# Shaping a nanobody against the ribonuclease P protein component from Clostridia

Target sequence: MKRCYSLKRNKEFRRVYRNGKTVGSHTLVLIYLSGRQPEKRIGFAVGKKIGSAVVRNRVKRRLREAVTPLLPEIAPGCRLIFIARLPILDASFQEIESTVRRLVQKAGLLG

Starting nanobody binder, numbered sequentially: DVQLVESGGGLVQPGGSLRLSCAASESNLRYLKMAWYRQGPGEQRELVAVIVDVSFEDYADSVKGRFTISRDNAKNMVYLLMSNLRPEDTAVYYCNRRDDGPWGQGTQVTVSS

Folding the sequences together gives this model.
């Protein structure tokens, strides 16, 4: 995923956490905020309860890979954070991909 | 929609503590983000604390270090533990998943000597 699509700073994550809306599933939560600017930004949050740093980084990588092909279809001007829930450890990559698409669609951001 | 009921408010002296509770009528993924707001006399409603899932918390600068948000998903409860209370914390406190309503009745917290 190109760096220009990434949420990087804590202040950006905090703004989305504070003001965003949520849709969720067994394995993932999507929190999203529609913005005034045309660029879209995607962030990934994998909390310490998911596992060790190695495990968390692997989950983050799998999420990034699942979201990247969907980027062209995601509406402009939005900020998205995908938050891993513990059951994601048992999910196949295909399940993660389908869940990512379903949550973005549920949020009304496909299009 | 989901019904949210706030409780646990009261009159307390400066430096005291209270724990607010927010009971939800259903347990589902729609409560993955929950927040506490407050509205003081003649003031706008403001965000106090937010919890996303069980892992991510954030606080207004004015309450950071004094207030703690937590949740018990088995009981469909969200809590706000308030410590070292100050007169400026006096407000009606609301829980909600969004900042635009609908709002419940809230629970009054009054900090006065």
């Amino acid at each position: 995923m190109k760096r220009c699509y990434s949420l990087k700073r804590n202040k950006e994550f905090r703004r989305v956490y504070r003001n965003g809306k949520t849709v969720g599933s067994h394995t993932l939560v999507l929190i999203y905020l529609s913005g005034r600017q045309p660029e879209k930004r995607i962030g990934f949050a994998v909390g310490k309860k998911i596992g060790s740093a190695v495990v968390r980084n692997r989950v983050k990588r799998r999420l990034r890979e699942a979201v990247t092909p969907l980027l062209p279809e995601i509406a402009p001007g939005c900020r998205l954070i995908f938050i891993a829930r513990l059951p994601i450890l048992d999910a196949s990559f295909q399940e993660i991909e389908s869940t990512v698409r379903r949550l973005v669609q549920k949020a009304g951001l496909l299009g | 929609d989901v019904q949210l009921v706030e409780s646990g408010g009261g009159l307390v002296q400066p430096g005291g503590s209270l724990r607010l509770s927010c009971a939800a009528s259903e347990s589902n993924l729609r409560y993955l983000k929950m927040a506490w707001y407050r509205q003081g006399p003649g003031e706008q409603r403001e965000l106090v604390a937010v919890i996303v899932d069980v892992s991510f918390e954030d606080y207004a600068d004015s309450v950071k270090g004094r207030f703690t948000i937590s949740r018990d998903n088995a009981k469909n409860m969200v809590y706000l533990l308030m410590s070292n209370l100050r007169p400026e914390d006096t407000a009606v406190y609301y829980c909600n998943r969004r900042d635009d309503g609908p709002w419940g009745q809230g629970t009054q917290v009054t900090v006065s000597s």

All structures here are computed, so read every binding effect as a prediction rather than a measurement.

## Mutant 1

How is affinity affected when the binder has arginine in place of Lys33, threonine in place of Asp53, lysine in place of Phe56 and glutamine in place of Tyr59?

Prediction: Affinity decreases sharply. No reliable binding arrangement emerges. Likely costs include removing Asp53's salt bridge with target Arg85 and putting a charge where Phe56 rests against target Tyr17, Ala45 and Ile83.

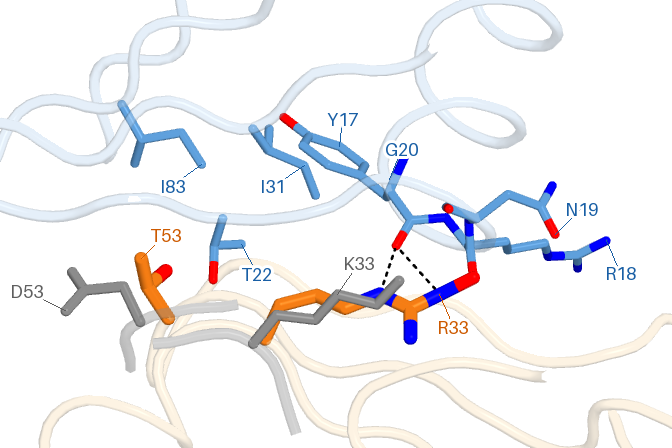
Arginine in place of Lys33 and threonine in place of Asp53 (old side chains gray, new orange), with target Arg18, Gly20 and Ile83 (blue). Here and below, any dashes link polar atoms that lie close in one sampled model; the text goes by what most predictions agree on, which may be fewer bonds.

## Mutant 2

Is a mutant with methionine in place of Leu29, leucine in place of both Lys33 and Val52, and glycine in place of Asp58 worth pursuing?

Prediction: No, it binds far worse than the starting design. Its placement is uncertain, but glycine cannot reproduce Asp58's salt bridges with target Arg14 and Arg18, and Leu52 may crowd target Tyr17 and Ile83.

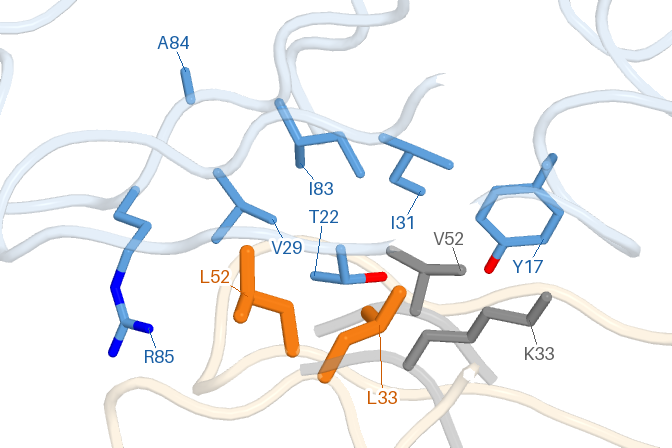
Leucine in place of Lys33 and Val52, with target Tyr17, Ile31 and Ile83.

## Mutant 3

How does a mutant with phenylalanine in place of Leu29, tryptophan in place of Leu32 and arginine in place of Ser55 stack up against the starting design?

Prediction: Far behind it. Of the replaced residues, only Leu32 has a steady partner, target Val29. The mutant's contacts are too uncertain to explain the drop.

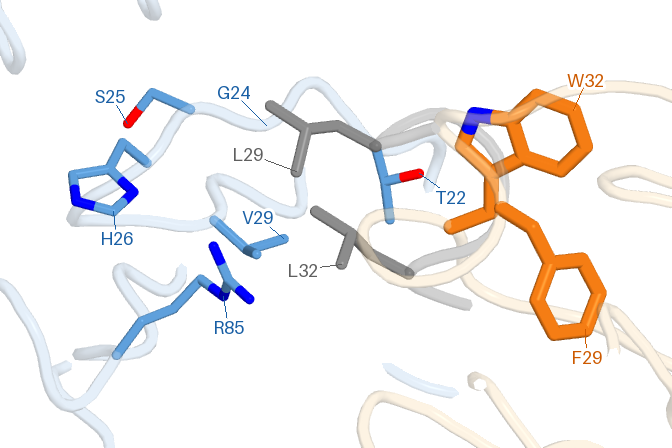
Tryptophan in place of Leu32 and phenylalanine in place of Leu29, with target Gly24 and Val29.

## Mutant 4

With leucine in place of Lys33, asparagine in place of Arg98 and alanine in place of Asp99, is binding tighter, looser or the same?

Prediction: Tighter, and all three changes carry forward. Position 33 trades hydrogen bonds to the backbone of target Arg18 and Gly20 for nonpolar contact with target Ile31. Positions 98 and 99 previously lack steady partners. Now Asn98 grazes target Arg18, while Ala99 lies against it and forms a backbone-to-backbone hydrogen bond.

The binder also shifts, gaining packing through Leu47, Val50 and Val52 but losing Asp58's salt bridges. No single change can take the credit.

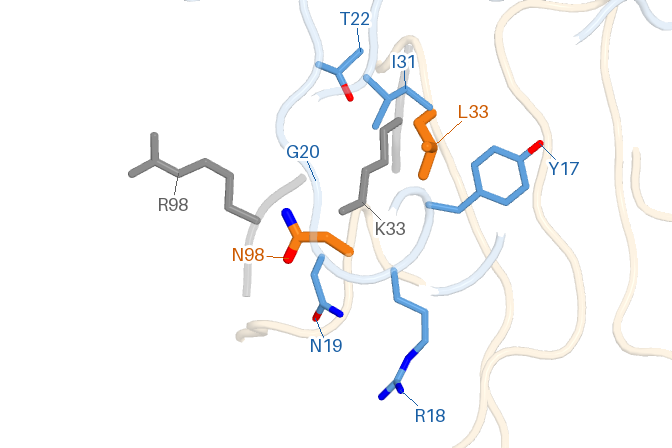
Leucine in place of Lys33 and asparagine in place of Arg98, with target Arg18 and Ile31.

## Mutant 5

Do asparagine in place of both Val50 and Asp58, and threonine in place of both Asp53 and Val54, damage binding?

Prediction: They do; binding falls far below the best design so far. The complex cannot be modeled convincingly. Making Val50 polar beside the ring of target Tyr17 may hurt, as may removing the negative charge facing target Arg85.

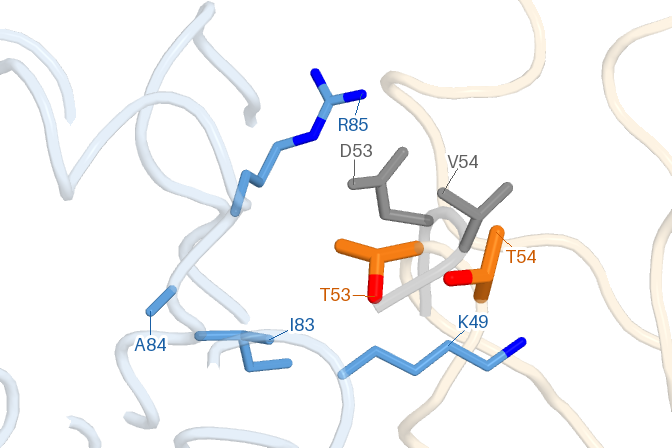
Threonine in place of Asp53 and Val54, with target Lys49 and Arg85.

## Mutant 6

Which direction does binding move with glutamate in place of both Asp53 and Ala99?

Prediction: Steeply downward. Glu53 keeps the salt bridge with target Arg85. Glu99 gains one with target Arg18 but loses the backbone hydrogen bond. Binder Leu32, Leu33 and Leu47 lose contact with target Val29, Ile31 and Arg18, respectively, although Tyr31 and Leu33 find new partners. The longer side chains may disturb the fit more than an added charge pair repays.

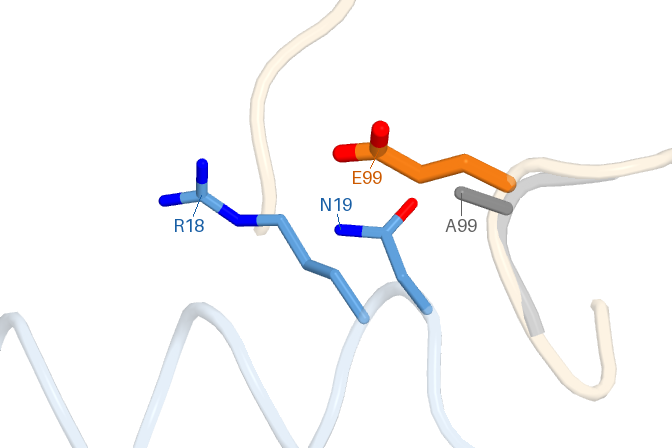
Glutamate in place of Ala99, with target Arg18 and Asn19.

## Mutant 7

What happens to affinity with lysine in place of Val50 and phenylalanine in place of Val52?

Prediction: Affinity decreases greatly. In the best design so far, Val50 meets target Tyr17, and Val52 meets target Val29 and Ile83. The mutant finds no dependable position, perhaps because this nonpolar patch has little room for charge or bulk.

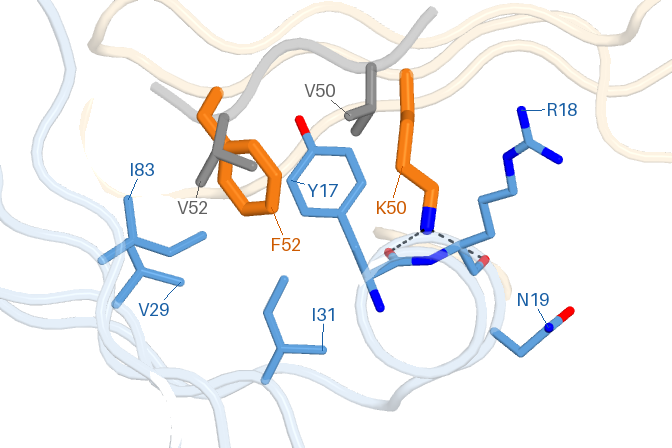
Phenylalanine in place of Val52 and lysine in place of Val50, with target Tyr17, Val29 and Ile83.

## Mutant 8

Is a mutant with alanine in place of Leu29 and threonine in place of Ser55 worth pursuing?

Prediction: Yes, it binds better, and both changes are kept. Thr55 preserves serine's hydrogen bond to the backbone of target Ala84 and adds contact with target Ile50, plausibly through its extra methyl group. Binder position 29 has no steady contact before or after, though an indirect contribution is possible.

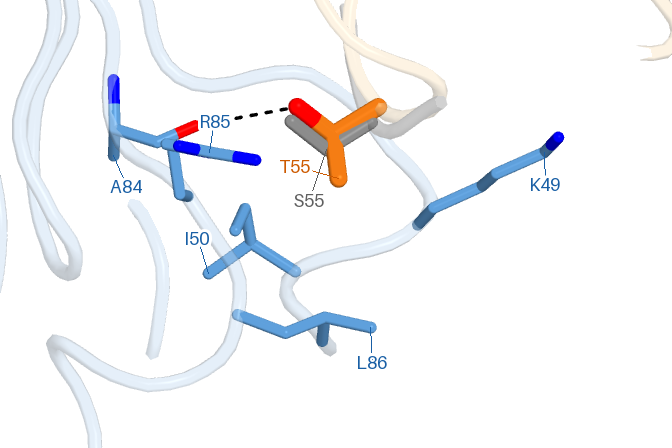
Threonine in place of Ser55, with target Ile50 and Ala84.

## Mutant 9

How does a mutant with leucine in place of Asn28 and tyrosine in place of Phe56 compare with the best design so far?

Prediction: Ahead of it, so both changes carry forward. Tyr56 retains the ring's contacts with target Tyr17, Ala45 and Ile83, and adds a hydrogen bond to that tyrosine. Binder Asp58 also regains its salt bridge with target Arg14. Neither residue at position 28 steadily touches the target, making the new hydroxyl the likelier contributor.

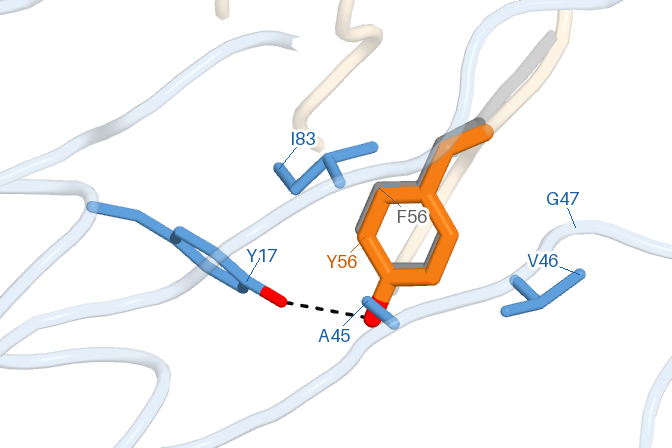
Tyrosine in place of Phe56, with target Tyr17, Ala45 and Ile83.

## Mutant 10

What is the verdict on methionine in place of Asp53 and glutamate in place of Asp58: tighter, looser or the same?

Prediction: Much looser. No trustworthy complex emerges. Methionine cannot form the salt bridge with target Arg85, while glutamate keeps its charge but may fit poorly beside target Arg14 and Tyr17.

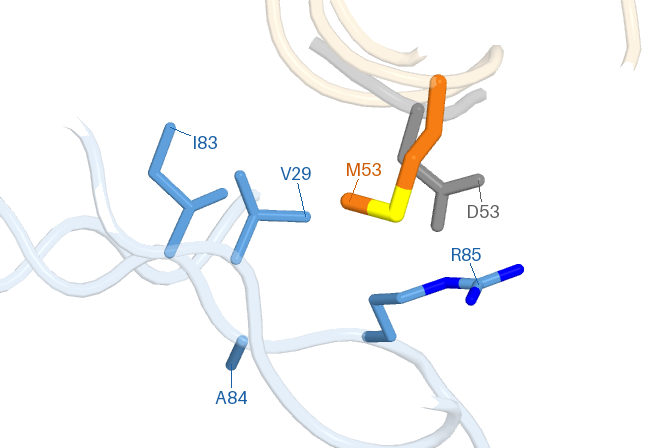
Methionine in place of Asp53, with target Val29 and Arg85.

## Mutant 11

Do histidine in place of Leu33, leucine in place of Val54 and tryptophan in place of Thr55 damage binding?

Prediction: They do; binding suffers badly. The new contacts are uncertain. Tryptophan lacks threonine's hydroxyl for bonding to target Ala84 and may crowd target Lys49 and Ile50. Histidine adds polarity where Leu33 now rests against target Tyr17.

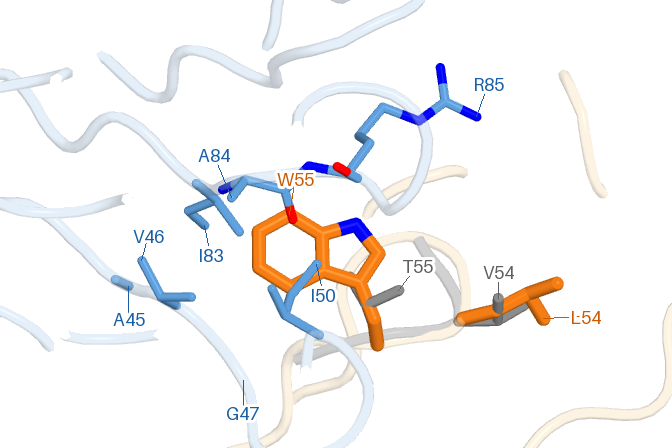
Tryptophan in place of Thr55 and leucine in place of Val54, laid onto the earlier design's pose, with target Ile50 and Ala84.

## Mutant 12

Which way does binding move with tryptophan in place of Leu32, glutamate in place of Val54, asparagine in place of Thr55 and tyrosine in place of Asp58?

Prediction: Upward, and all four changes are kept. Where Leu32 reaches target Thr22 and Val29, the broad tryptophan ring also covers target Val23, Gly24 and Arg85. Mutant 3 shares this change, so its setting probably matters.

Glu54 retains a backbone hydrogen bond to target Lys49. Asn55 keeps the bond to target Ala84 but loses contact with target Ile50. Tyr58 stays against target Tyr17, exchanging a salt bridge with target Arg14 for packing and hydrogen bonding with target Asn10. Binder Tyr59 and Asp61 also lose their bonds to that arginine, while a potentially repulsive approach by binder Lys64 disappears.

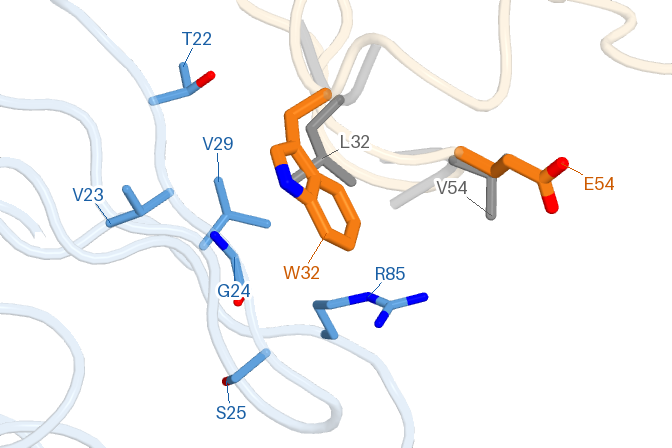
Tryptophan in place of Leu32 and glutamate in place of Val54, with target Thr22, Val29 and Arg85.

## Mutant 13

How do leucine in place of Asn55 and tyrosine in place of Ala99 affect affinity?

Prediction: There is no discernible effect, and neither change is kept. Leu55 gives up the hydrogen bond to target Ala84 but gains contact with target Ile50 and Leu86, possibly an even trade. Tyr99 preserves alanine's packing and backbone bond with target Arg18.

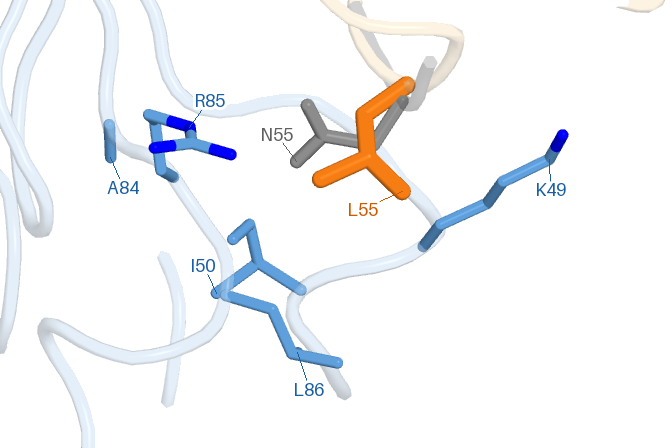
Leucine in place of Asn55, with target Lys49, Ile50 and Leu86.

## Mutant 14

Is a mutant with glutamine in place of Trp32 and isoleucine in place of Tyr58 worth pursuing?

Prediction: No, it binds far worse. It cannot be placed reliably. Removing both the broad ring over target Gly24 and the hydroxyl available to target Asn10 is a plausible cause.

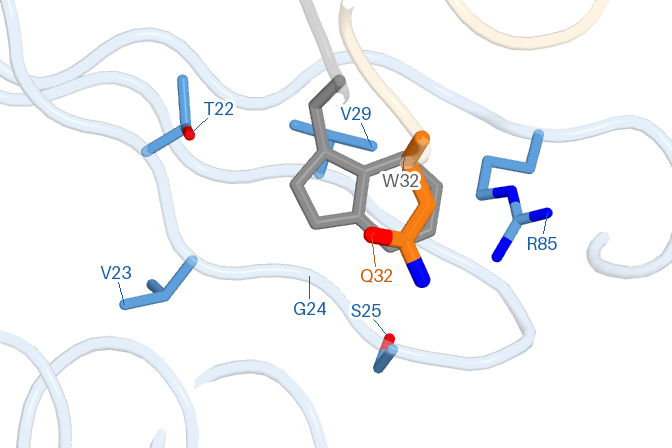
Glutamine in place of Trp32, with target Thr22, Gly24 and Val29.

## Mutant 15

Where does a mutant with asparagine in place of Trp32 and leucine in place of Tyr56 stand against the best design so far?

Prediction: Far behind it. Asn32 reaches only target Val29. Leu56 keeps tyrosine's packing partners and adds target Val46, but cannot hydrogen-bond to target Tyr17. New contacts from binder Leu33 to target Thr22 and Ile31 apparently do not compensate.

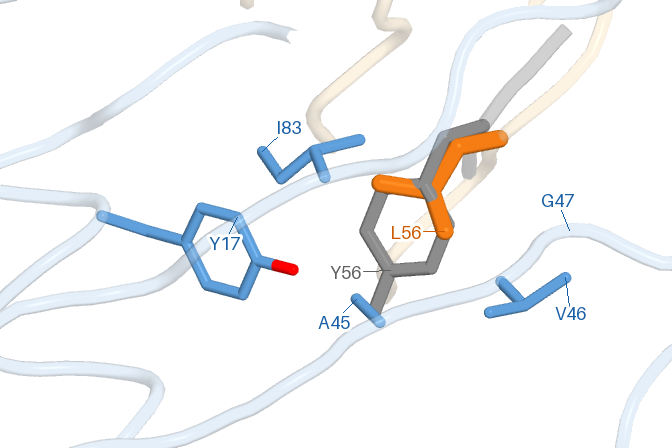
Leucine in place of Tyr56, with target Tyr17, Val46 and Ile83.

## Mutant 16

With phenylalanine in place of Trp32, glutamate in place of Asp53 and aspartate in place of Tyr58, is binding tighter, looser or the same?

Prediction: Much looser. The smaller Phe32 ring misses target Thr22 and Arg85, and Asp58 loses target Asn10. Glu53 keeps its salt bridge with target Arg85, which, as in mutant 6, seems insufficient alone.

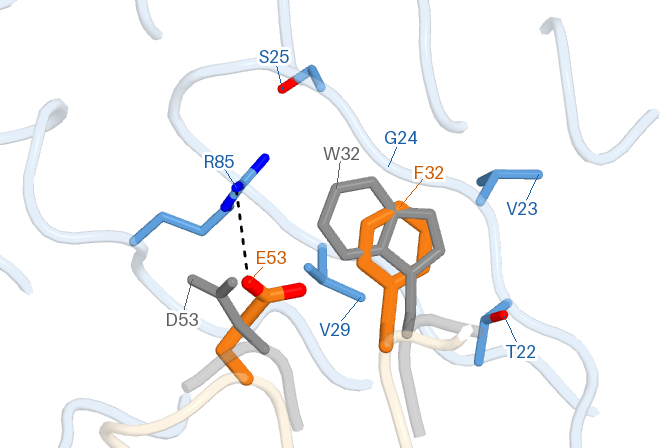
Phenylalanine in place of Trp32 and glutamate in place of Asp53, with target Thr22 and Arg85.

## What the predictions favor

Mutant 12 is the best overall, with a confidently modeled interface and far better predicted binding than the start.

Its sequence: DVQLVESGGGLVQPGGSLRLSCAASESLARYWLMAWYRQGPGEQRELVAVIVDENYEYYADSVKGRFTISRDNAKNMVYLLMSNLRPEDTAVYYCNRNADGPWGQGTQVTVSS

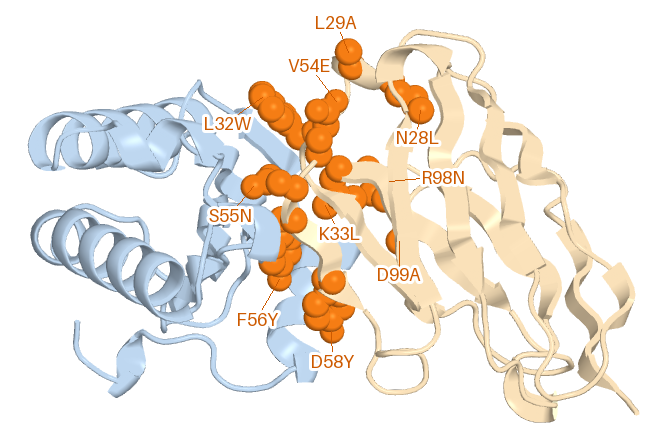
The whole final complex, with the target pale blue, the binder pale orange and side chains that differ from the start as orange spheres.

Because the changes come in groups, preferences at single positions are inferences. The predictions favor aromatic side chains on the binder: Trp32 across target Thr22 to Gly24 and Val29, Tyr56 bonding to target Tyr17, and Tyr58 bonding to target Asn10. Modest nonpolar side chains at binder positions 33, 50 and 52 suit target Tyr17, Val29 and Ile83, while the short, acidic Asp53 pairs with target Arg85.

Binder positions 54 and 99 hydrogen-bond through their backbones and allow some variety. Position 55 accepts a small hydrogen-bonding side chain or leucine's nonpolar packing.

The predictions disfavor combinations that shrink the three aromatics, neutralize or lengthen Asp53, add polarity at position 50 or bulk at 52, put very large residues at 55, or place glutamate at 99.